# Tuning a nanobody against a Cytophagales zinc-binding protein

The target is a chemoreceptor zinc-binding domain-containing protein from Cytophagales, possibly just one domain of it. The site is a helical surface mixing polar and hydrophobic side chains.

Target sequence: MSNELKQDFETATVKHLLFKSKLRSFLHGSNTDEAPIRDPEVCLLGQWIRNHGLPVYGQLRETQQLDRQHRLVHQVASRLMDLKLAGRSEEALAGFAEIEAVSEKIVLLLQTMQQKLRNGA

Starting nanobody: QVQLVESGGGLVQAGGSLRLSCVVSGSISSNNIIGWYRQAPGKQRELVAAITSSGGTIYVDSVKGRFTISKDNAKKTVYLQMNSLKPEDTADYFCNLFNIDDPGDRVWGQGTQVTVSS

This is the structural model for those sequences.
């Protein structure tokens, strides 16, 4: 229940925010490594989901939903990056709204998981 | 109103160590994330490490095992211990604070320069 649980979910949330920041930077022309943005298995949150979230919290329905939304956000990100590289930067930036929508679900799922585990799940 | 003041930068030879300090003035909430970022010439500012109010830490791969972020709540100070420094660590280092519930509203310090010579 402890501080350890709070640390887990706070760092998972920050890992997601790092993904969003990198994607936004790429869409604005930054020369950054594409792999953590495109590949959910390279992403810091993705590593957490695979190595910790699913093994430790996988009985929660929200953990499975988190995995699905996380994979979806990377699919959207990859599409936006392709648009940027194809010279369609305005479309790519407009599509960031979809990233924000999925990201909101990811953060809510992390919060819900923490609340359920704090309450003795 | 929160303000951040960095210190501890300087010139150091490769393989050396530096400890950066970020002193926070004002109130720190339980939802605040404090991090160190760096910006090399011609590059965008990038995260190096972050620490949560509960003490959880995050590091980017390029510094894992060499850098340690820590905090002293009594002094309202966040530290970045940088060991085994490399020339590619040369950058302006910035302290940052944001609330996890409003991650777009960020407070930045003025920065401290770290130069690692070969």
């Amino acid at each position: 229940m402890s501080n350890e649980l709070k640390q887990d979910f706070e760092t998972a949330t920050v890992k997601h925010l790092l993904f969003k920041s990198k994607l936004r930077s790429f869409l604005h022309g930054s020369n950054t490594d594409e792999a953590p943005i495109r590949d959910p298995e390279v992403c810091l949150l993705g590593q957490w989901i695979r190595n910790h979230g699913l093994p430790v919290y996988g009985q929660l329905r929200e953990t499975q939903q988190l995995d699905r939304q996380h994979r979806l956000v990377h699919q959207v990100a990859s599409r936006l990056m392709d648009l940027k590289l194809a010279g369609r930067s305005e479309e790519a930036l407009a599509g960031f709204a979809e990233i924000e929508a999925v990201s909101e679900k990811i953060v809510l799922l992390l919060q819900t998981m923490q609340q359920k585990l704090r309450n003795g799940a | 109103q929160v303000q951040l003041v960095e210190s501890g930068g300087g010139l150091v030879q490769a393989g050396g160590s530096l400890r950066l300090s970020c002193v926070v003035s004002g109130s720190i909430s339980s939802n605040n994330i404090i991090g160190w970022y760096r910006q090399a010439p011609g590059k965008q500012r990038e995260l190096v490490a972050a620490i949560t109010s509960s003490g959880g830490t995050i590091y980017v791969d390029s510094v894992k095992g060499r850098f340690t972020i820590s905090k002293d709540n009594a002094k309202k100070t966040v530290y970045l211990q940088m060991n085994s420094l490399k020339p590619e660590d040369t950058a302006d280092y910035f302290c940052n604070l944001f609330n996890i519930d409003d991650p777009g509203d960020r407070v930045w310090g003025q920065g401290t320069q770290v130069t690692v010579s070969s």

Residues are numbered sequentially along each chain, without an antibody numbering scheme. All structures and outcomes here come from computer predictions, not measurements. Each step makes two changes to the baseline, the best design so far.

## 1. Do G56N and I58V compromise binding relative to the baseline?

Yes, predicted binding falls sharply. In the binder's CDR2, Gly56 grazes target Gln7 and Thr11, while Ile58 rests on Thr11, Val14 and Lys15. Valine's shorter reach may matter, but the variant has no reliable placement to inspect.

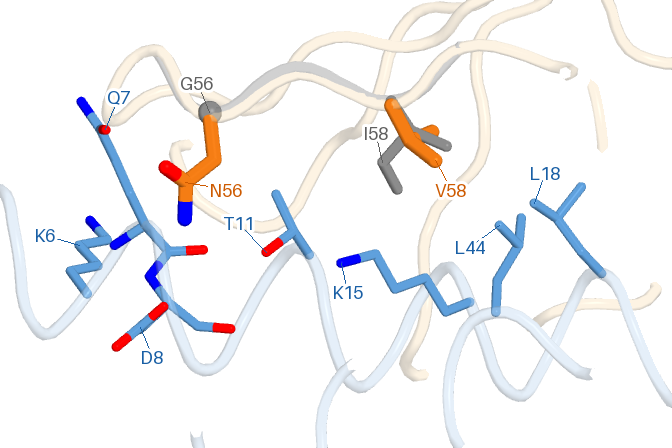
I58V and G56N overlaid on the earlier pose near target Gln7, Thr11 and Lys15, with old side chains gray, new ones orange and target residues blue. In every panel, a dashed line is a polar contact in that particular model; the description keeps to bonds found in a majority of the models.

## 2. If the binder carried G56N and I58Q, would binding get stronger?

No, it is predicted to weaken. Glutamine offers a polar amide where Ile58 covers greasy target Val14. The binding geometry is uncertain, and Asn56 could equally be responsible.

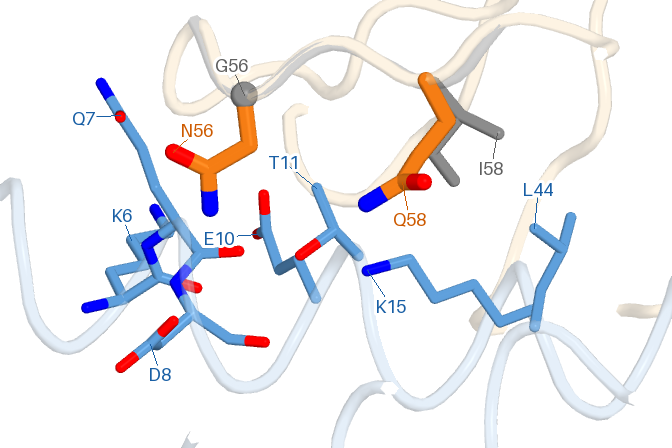
I58Q and G56N on the earlier pose, near target Gln7, Thr11 and Lys15.

## 3. Should I expect I58N and P103I to boost binding?

No, expect a decline. Binder Asn58 keeps target Val14 but loses Thr11 and Lys15. In CDR3, Ile103 meets target Val107, Leu108 and Gln111, where proline only brushed Leu17. The binder shifts and loses Ser54's backbone hydrogen bond to target Gln7, so the losses may outweigh the new packing.

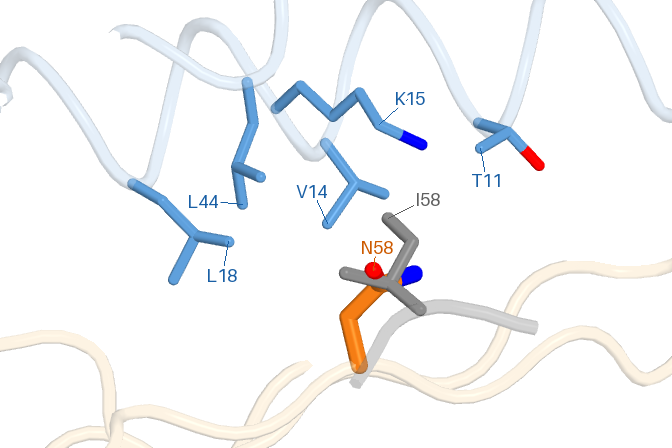
I58N beside target Thr11, Val14 and Lys15.

## 4. How would you describe the impact of I58Y and D101N?

Strongly negative, the model suggests. Tyrosine may be too bulky for binder Ile58's place against the helix, while CDR3's Asp101 only skims target Gln111. No dependable pose emerges to test that idea.

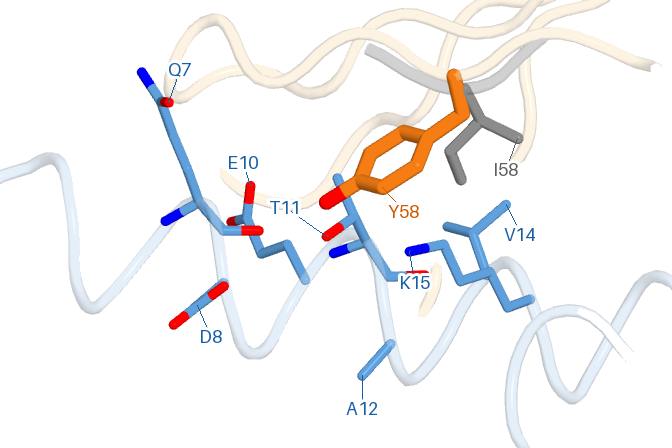
I58Y on the earlier pose, near target Thr11, Val14 and Lys15.

## 5. Do T52Y and I100L compromise binding?

Yes, severely in the prediction. Binder Thr52 in CDR2 hydrogen-bonds and packs with target Glu10, and Ile100 in CDR3 leans on Thr13. A large ring could disrupt the first fit and different branching the second, though the variant's placement is unresolved.

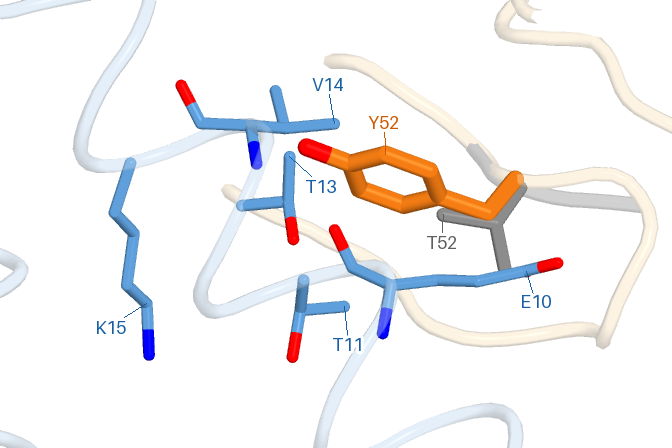
T52Y on the earlier pose, near target Glu10 and Val14.

## 6. Would T52V and S54D make binding stronger?

No, modelled binding weakens, with no trustworthy pose. Binder Thr52 and Ser54 both hydrogen-bond to target Glu10. Valine lacks a hydroxyl and aspartate brings a like charge, so both plausibly suit that acid poorly.

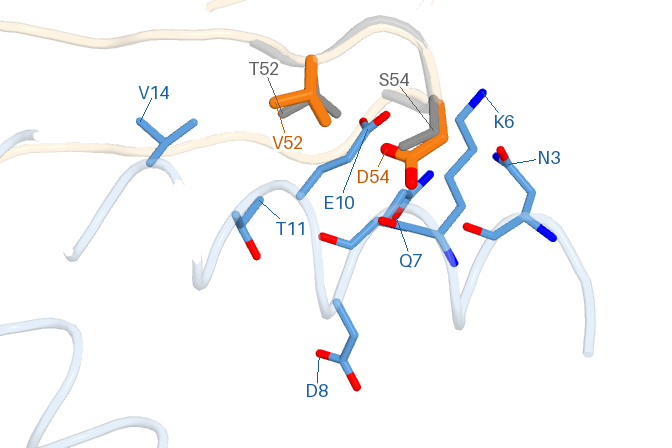
S54D and T52V on the earlier pose, near target Gln7 and Glu10.

## 7. Should I expect a boost from S30D and F98M?

No, expect a steep decline. Binder Ser30 in CDR1 lies at the edge of target Lys6 and Glu10, and Phe98 in CDR3 sits against Leu17. Glu10 might repel the aspartate, but the model cannot place this variant convincingly.

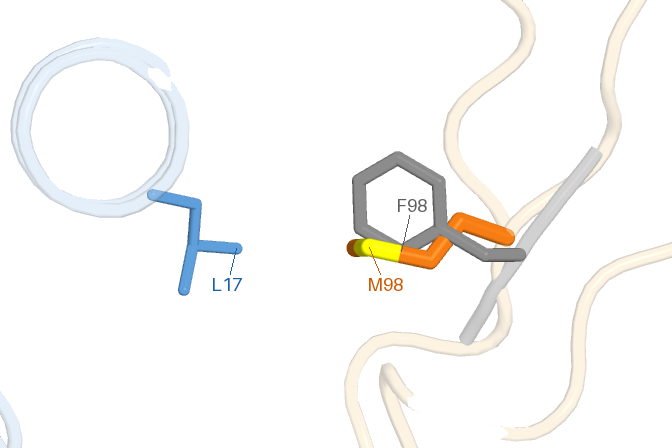
F98M on the earlier pose, beside target Leu17.

## 8. What impact do D101F and P103L have?

A large positive one is predicted, and this becomes the baseline. Two glancing CDR3 contacts turn into packing: Phe101 on target Gln111, and Leu103 on Val107. Larger hydrophobic side chains seem to suit this helix.

Elsewhere, binder Ser53 gains a hydrogen bond to target Lys6, Leu47 a backbone bond to Ser21, and Asp61 a salt bridge to Lys22. Ser54's backbone bond to Gln7 disappears.

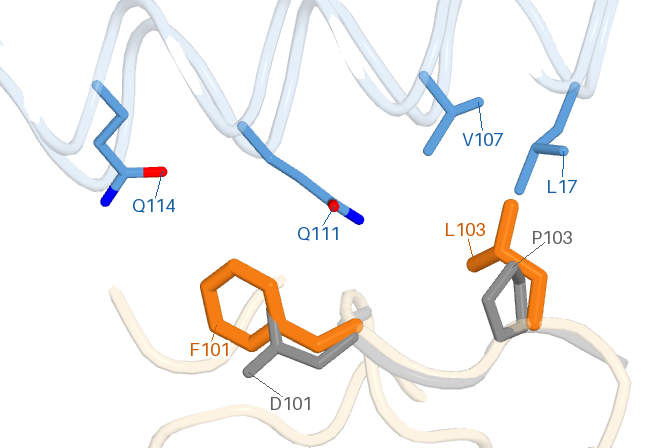
P103L and D101F near target Val107 and Gln111, with the old binder laid onto the new pose.

## 9. Do Y59G and R106Q compromise binding?

Yes, the computed loss is large. Binder Tyr59 (CDR2) and Arg106 (CDR3) hardly reach target Leu18 and Leu17 respectively, and their replacements make no consistent contact. Such small losses don't explain the drop; these residues may support the nanobody's own shape.

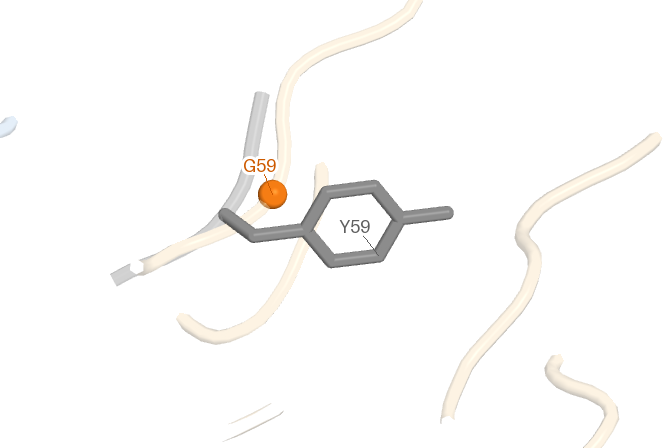
Y59G, with no target residue close enough to draw.

## 10. If the binder carried S30A and I100L, would it bind more tightly?

No, it is expected to bind far more weakly. Binder Ala30 keeps the backbone hydrogen bond that Ser30 now makes to target Lys6. Leu100 still covers Thr13 and adds Glu10. Binder Asp61 loses its salt bridge to Lys22, but the contacts hardly account for so large a decline.

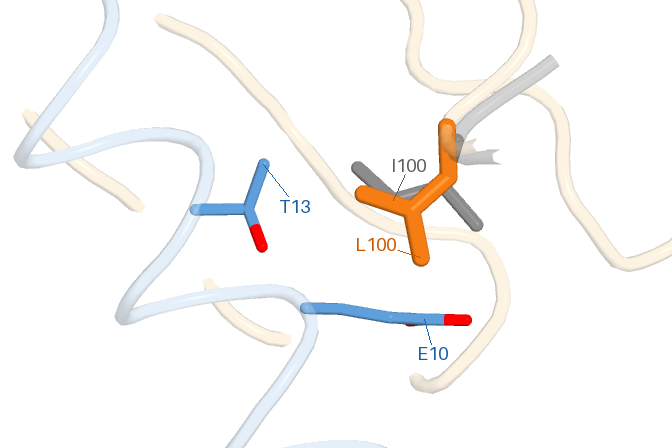
I100L against target Glu10 and Thr13.

## 11. Should I expect G56V and G104R to boost binding?

Yes, a boost is predicted, and both changes join the baseline. Binder Val56 nestles against target Gln7 and Thr11, apparently filling space that glycine left open. In CDR3, where Gly104 had no steady partner, Arg104 just reaches the target's oppositely charged Glu104. Binder Ser54 regains its backbone bond to Gln7, while Ile58 loses Lys15.

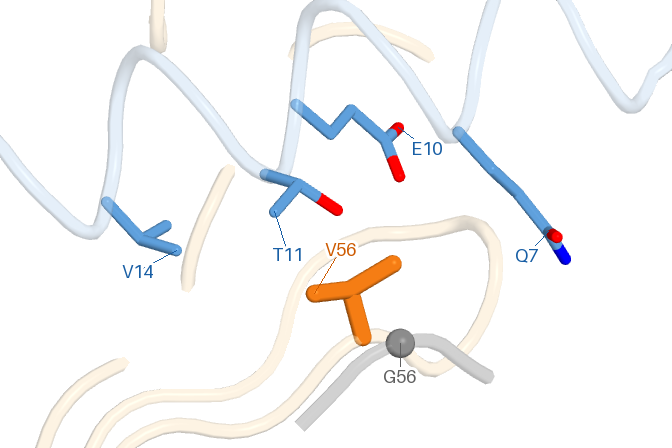
G56V against target Gln7 and Thr11.

## 12. How would you describe the impact of T52R and I58Y?

Very negative in the model, with no credible pose. Arginine could in principle pair with target Glu10, but may be too long for binder Thr52's close fit. Tyrosine again adds bulk where Ile58 meets target Val14.

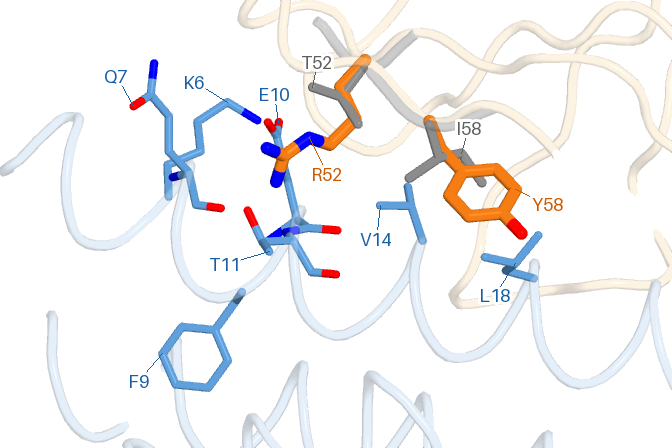
T52R and I58Y on the earlier pose, near target Glu10 and Val14.

## 13. Do I100L and L103P compromise binding?

Yes, predicted binding drops heavily, and the nanobody docks differently. Binder residue 100 leaves target Glu10 and Thr13 for Lys15, Leu18 and Leu44, while residue 103 leaves Val107 for Thr11. The original pair probably helps hold CDR3 in register.

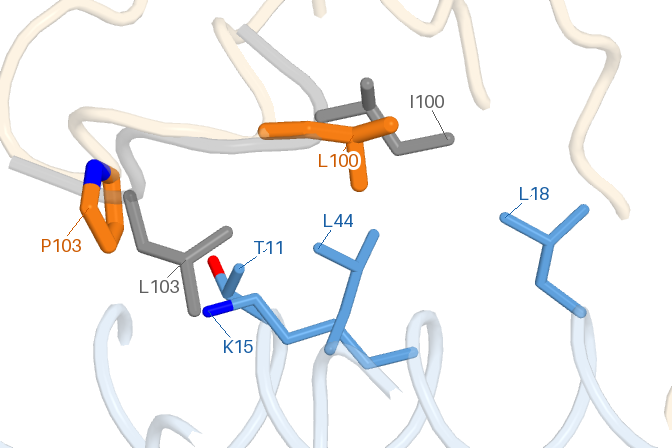
I100L and L103P near target Thr11, Lys15 and Leu18, with the old binder laid onto the new pose.

## 14. Would S53K and I58V strengthen binding?

No, the prediction is much weaker, and the placement doubtful. Binder Ser53 in CDR2 hydrogen-bonds to both target Lys6 and Glu10. Lysine could be crowded there or repelled by Lys6, while valine shortens the side chain covering Val14.

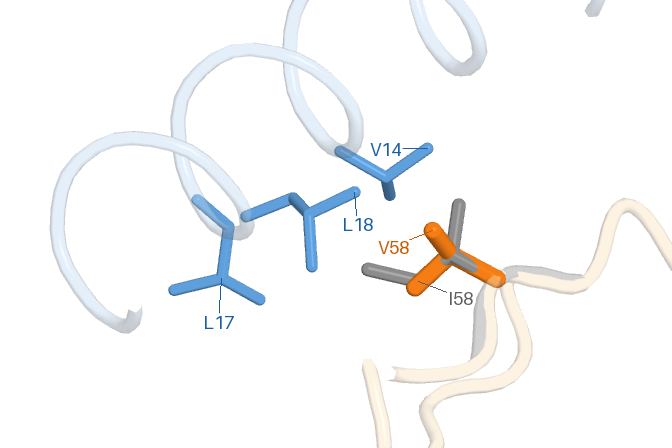
I58V on the earlier pose, near target Val14 and Leu18.

## 15. Should I expect a boost from F98M and D102N?

Yes, the model favors the pair, which enters the baseline. Binder Met98 takes over phenylalanine's packing on target Leu17, and Asn102 in CDR3, like aspartate, only grazes Val107. Binder Leu103 gains Thr13 while Leu47 loses Leu17.

These contacts leave the gain largely unexplained. F98M also appears in step 7's loss, so the accompanying change or the surrounding loop probably matters.

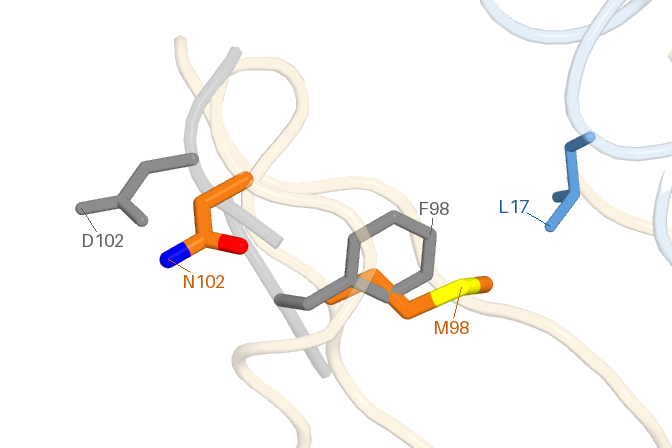
F98M and D102N, with target Leu17.

## 16. What is the impact of F101D and R104G?

Sharply negative, by prediction. In the current baseline, binder Arg104 packs on target Glu100 and forms a salt bridge with Glu104; glycine does neither. Asp101 trades phenylalanine's packing on Gln111 for a backbone hydrogen bond to target Gln115 and a salt bridge to Arg118.

The binder shifts, and framework residues Gln44 and Leu47 lose their hold on target His28, Leu18 and Ser21. The new polar links apparently cannot compensate.

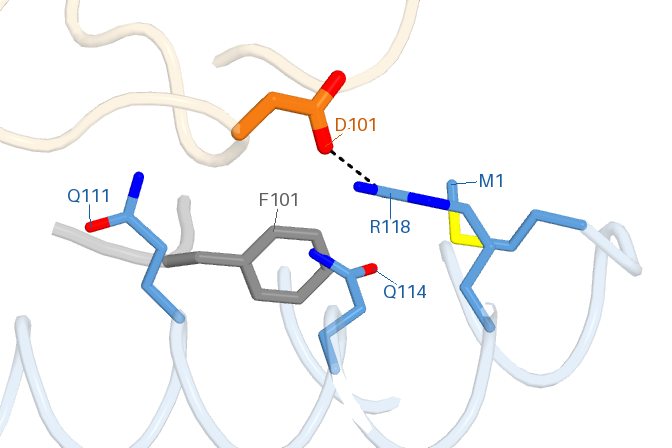
F101D near target Gln111 and Arg118, with the old binder laid onto the new pose.

## 17. Do I58M and M98W compromise binding?

Yes, greatly in the model. Binder Met58 still touches target Val14 and Leu18, and Trp98 still touches Leu17. However, binder Leu47 loses Leu18, Leu103 loses Thr13, and Arg104 loses its packing on Glu100. The reshaped side chains may loosen their neighbors' fit.

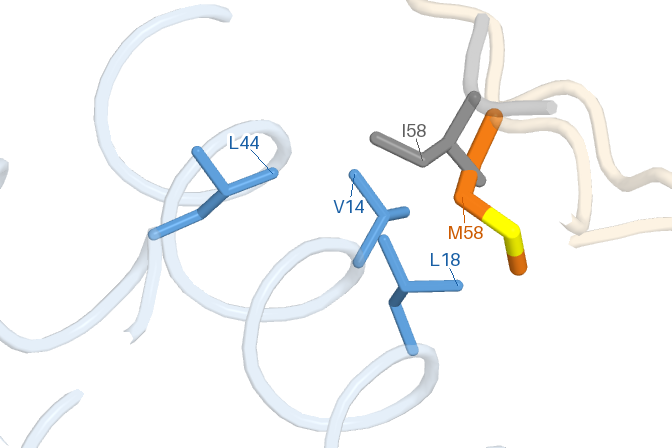
I58M beside target Val14 and Leu18.

## Which design comes out best?

The step 15 design, carrying G56V, F98M, D101F, D102N, P103L and G104R, is predicted to bind far better than the start, with a confidently modelled interface.

Final sequence: QVQLVESGGGLVQAGGSLRLSCVVSGSISSNNIIGWYRQAPGKQRELVAAITSSGVTIYVDSVKGRFTISKDNAKKTVYLQMNSLKPEDTADYFCNLMNIFNLRDRVWGQGTQVTVSS

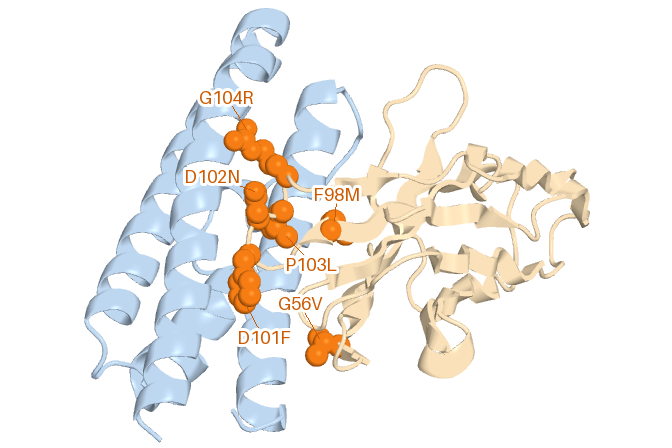
The final complex, with the target pale blue, the binder pale orange and changed side chains as orange spheres.

## What does this target want from a binder?

The predictions favor small hydroxyl side chains at binder positions 52 to 54, hydrogen-bonding to target Glu10 and nearby Lys6 and Gln7. Beside them, they favor compact hydrophobic packing: Val56 on target Gln7 and Thr11, Ile58 on Val14 and Leu18, and framework Leu47 on Leu18 and Ser21.

In CDR3, they favor Met98 on target Leu17, Ile100 on Glu10 and Thr13, Phe101 on Gln111, and Leu103 spanning Thr13, Leu17 and Val107. Arg104 supplies positive charge near target Glu100 and Glu104.

They disfavor bulky or charged replacements at binder positions 52 to 54, leucine at 100, every substitute tried for Ile58, and reversing the CDR3 changes at 101, 103 and 104. Because changes always come in pairs, each single-position preference remains an inference.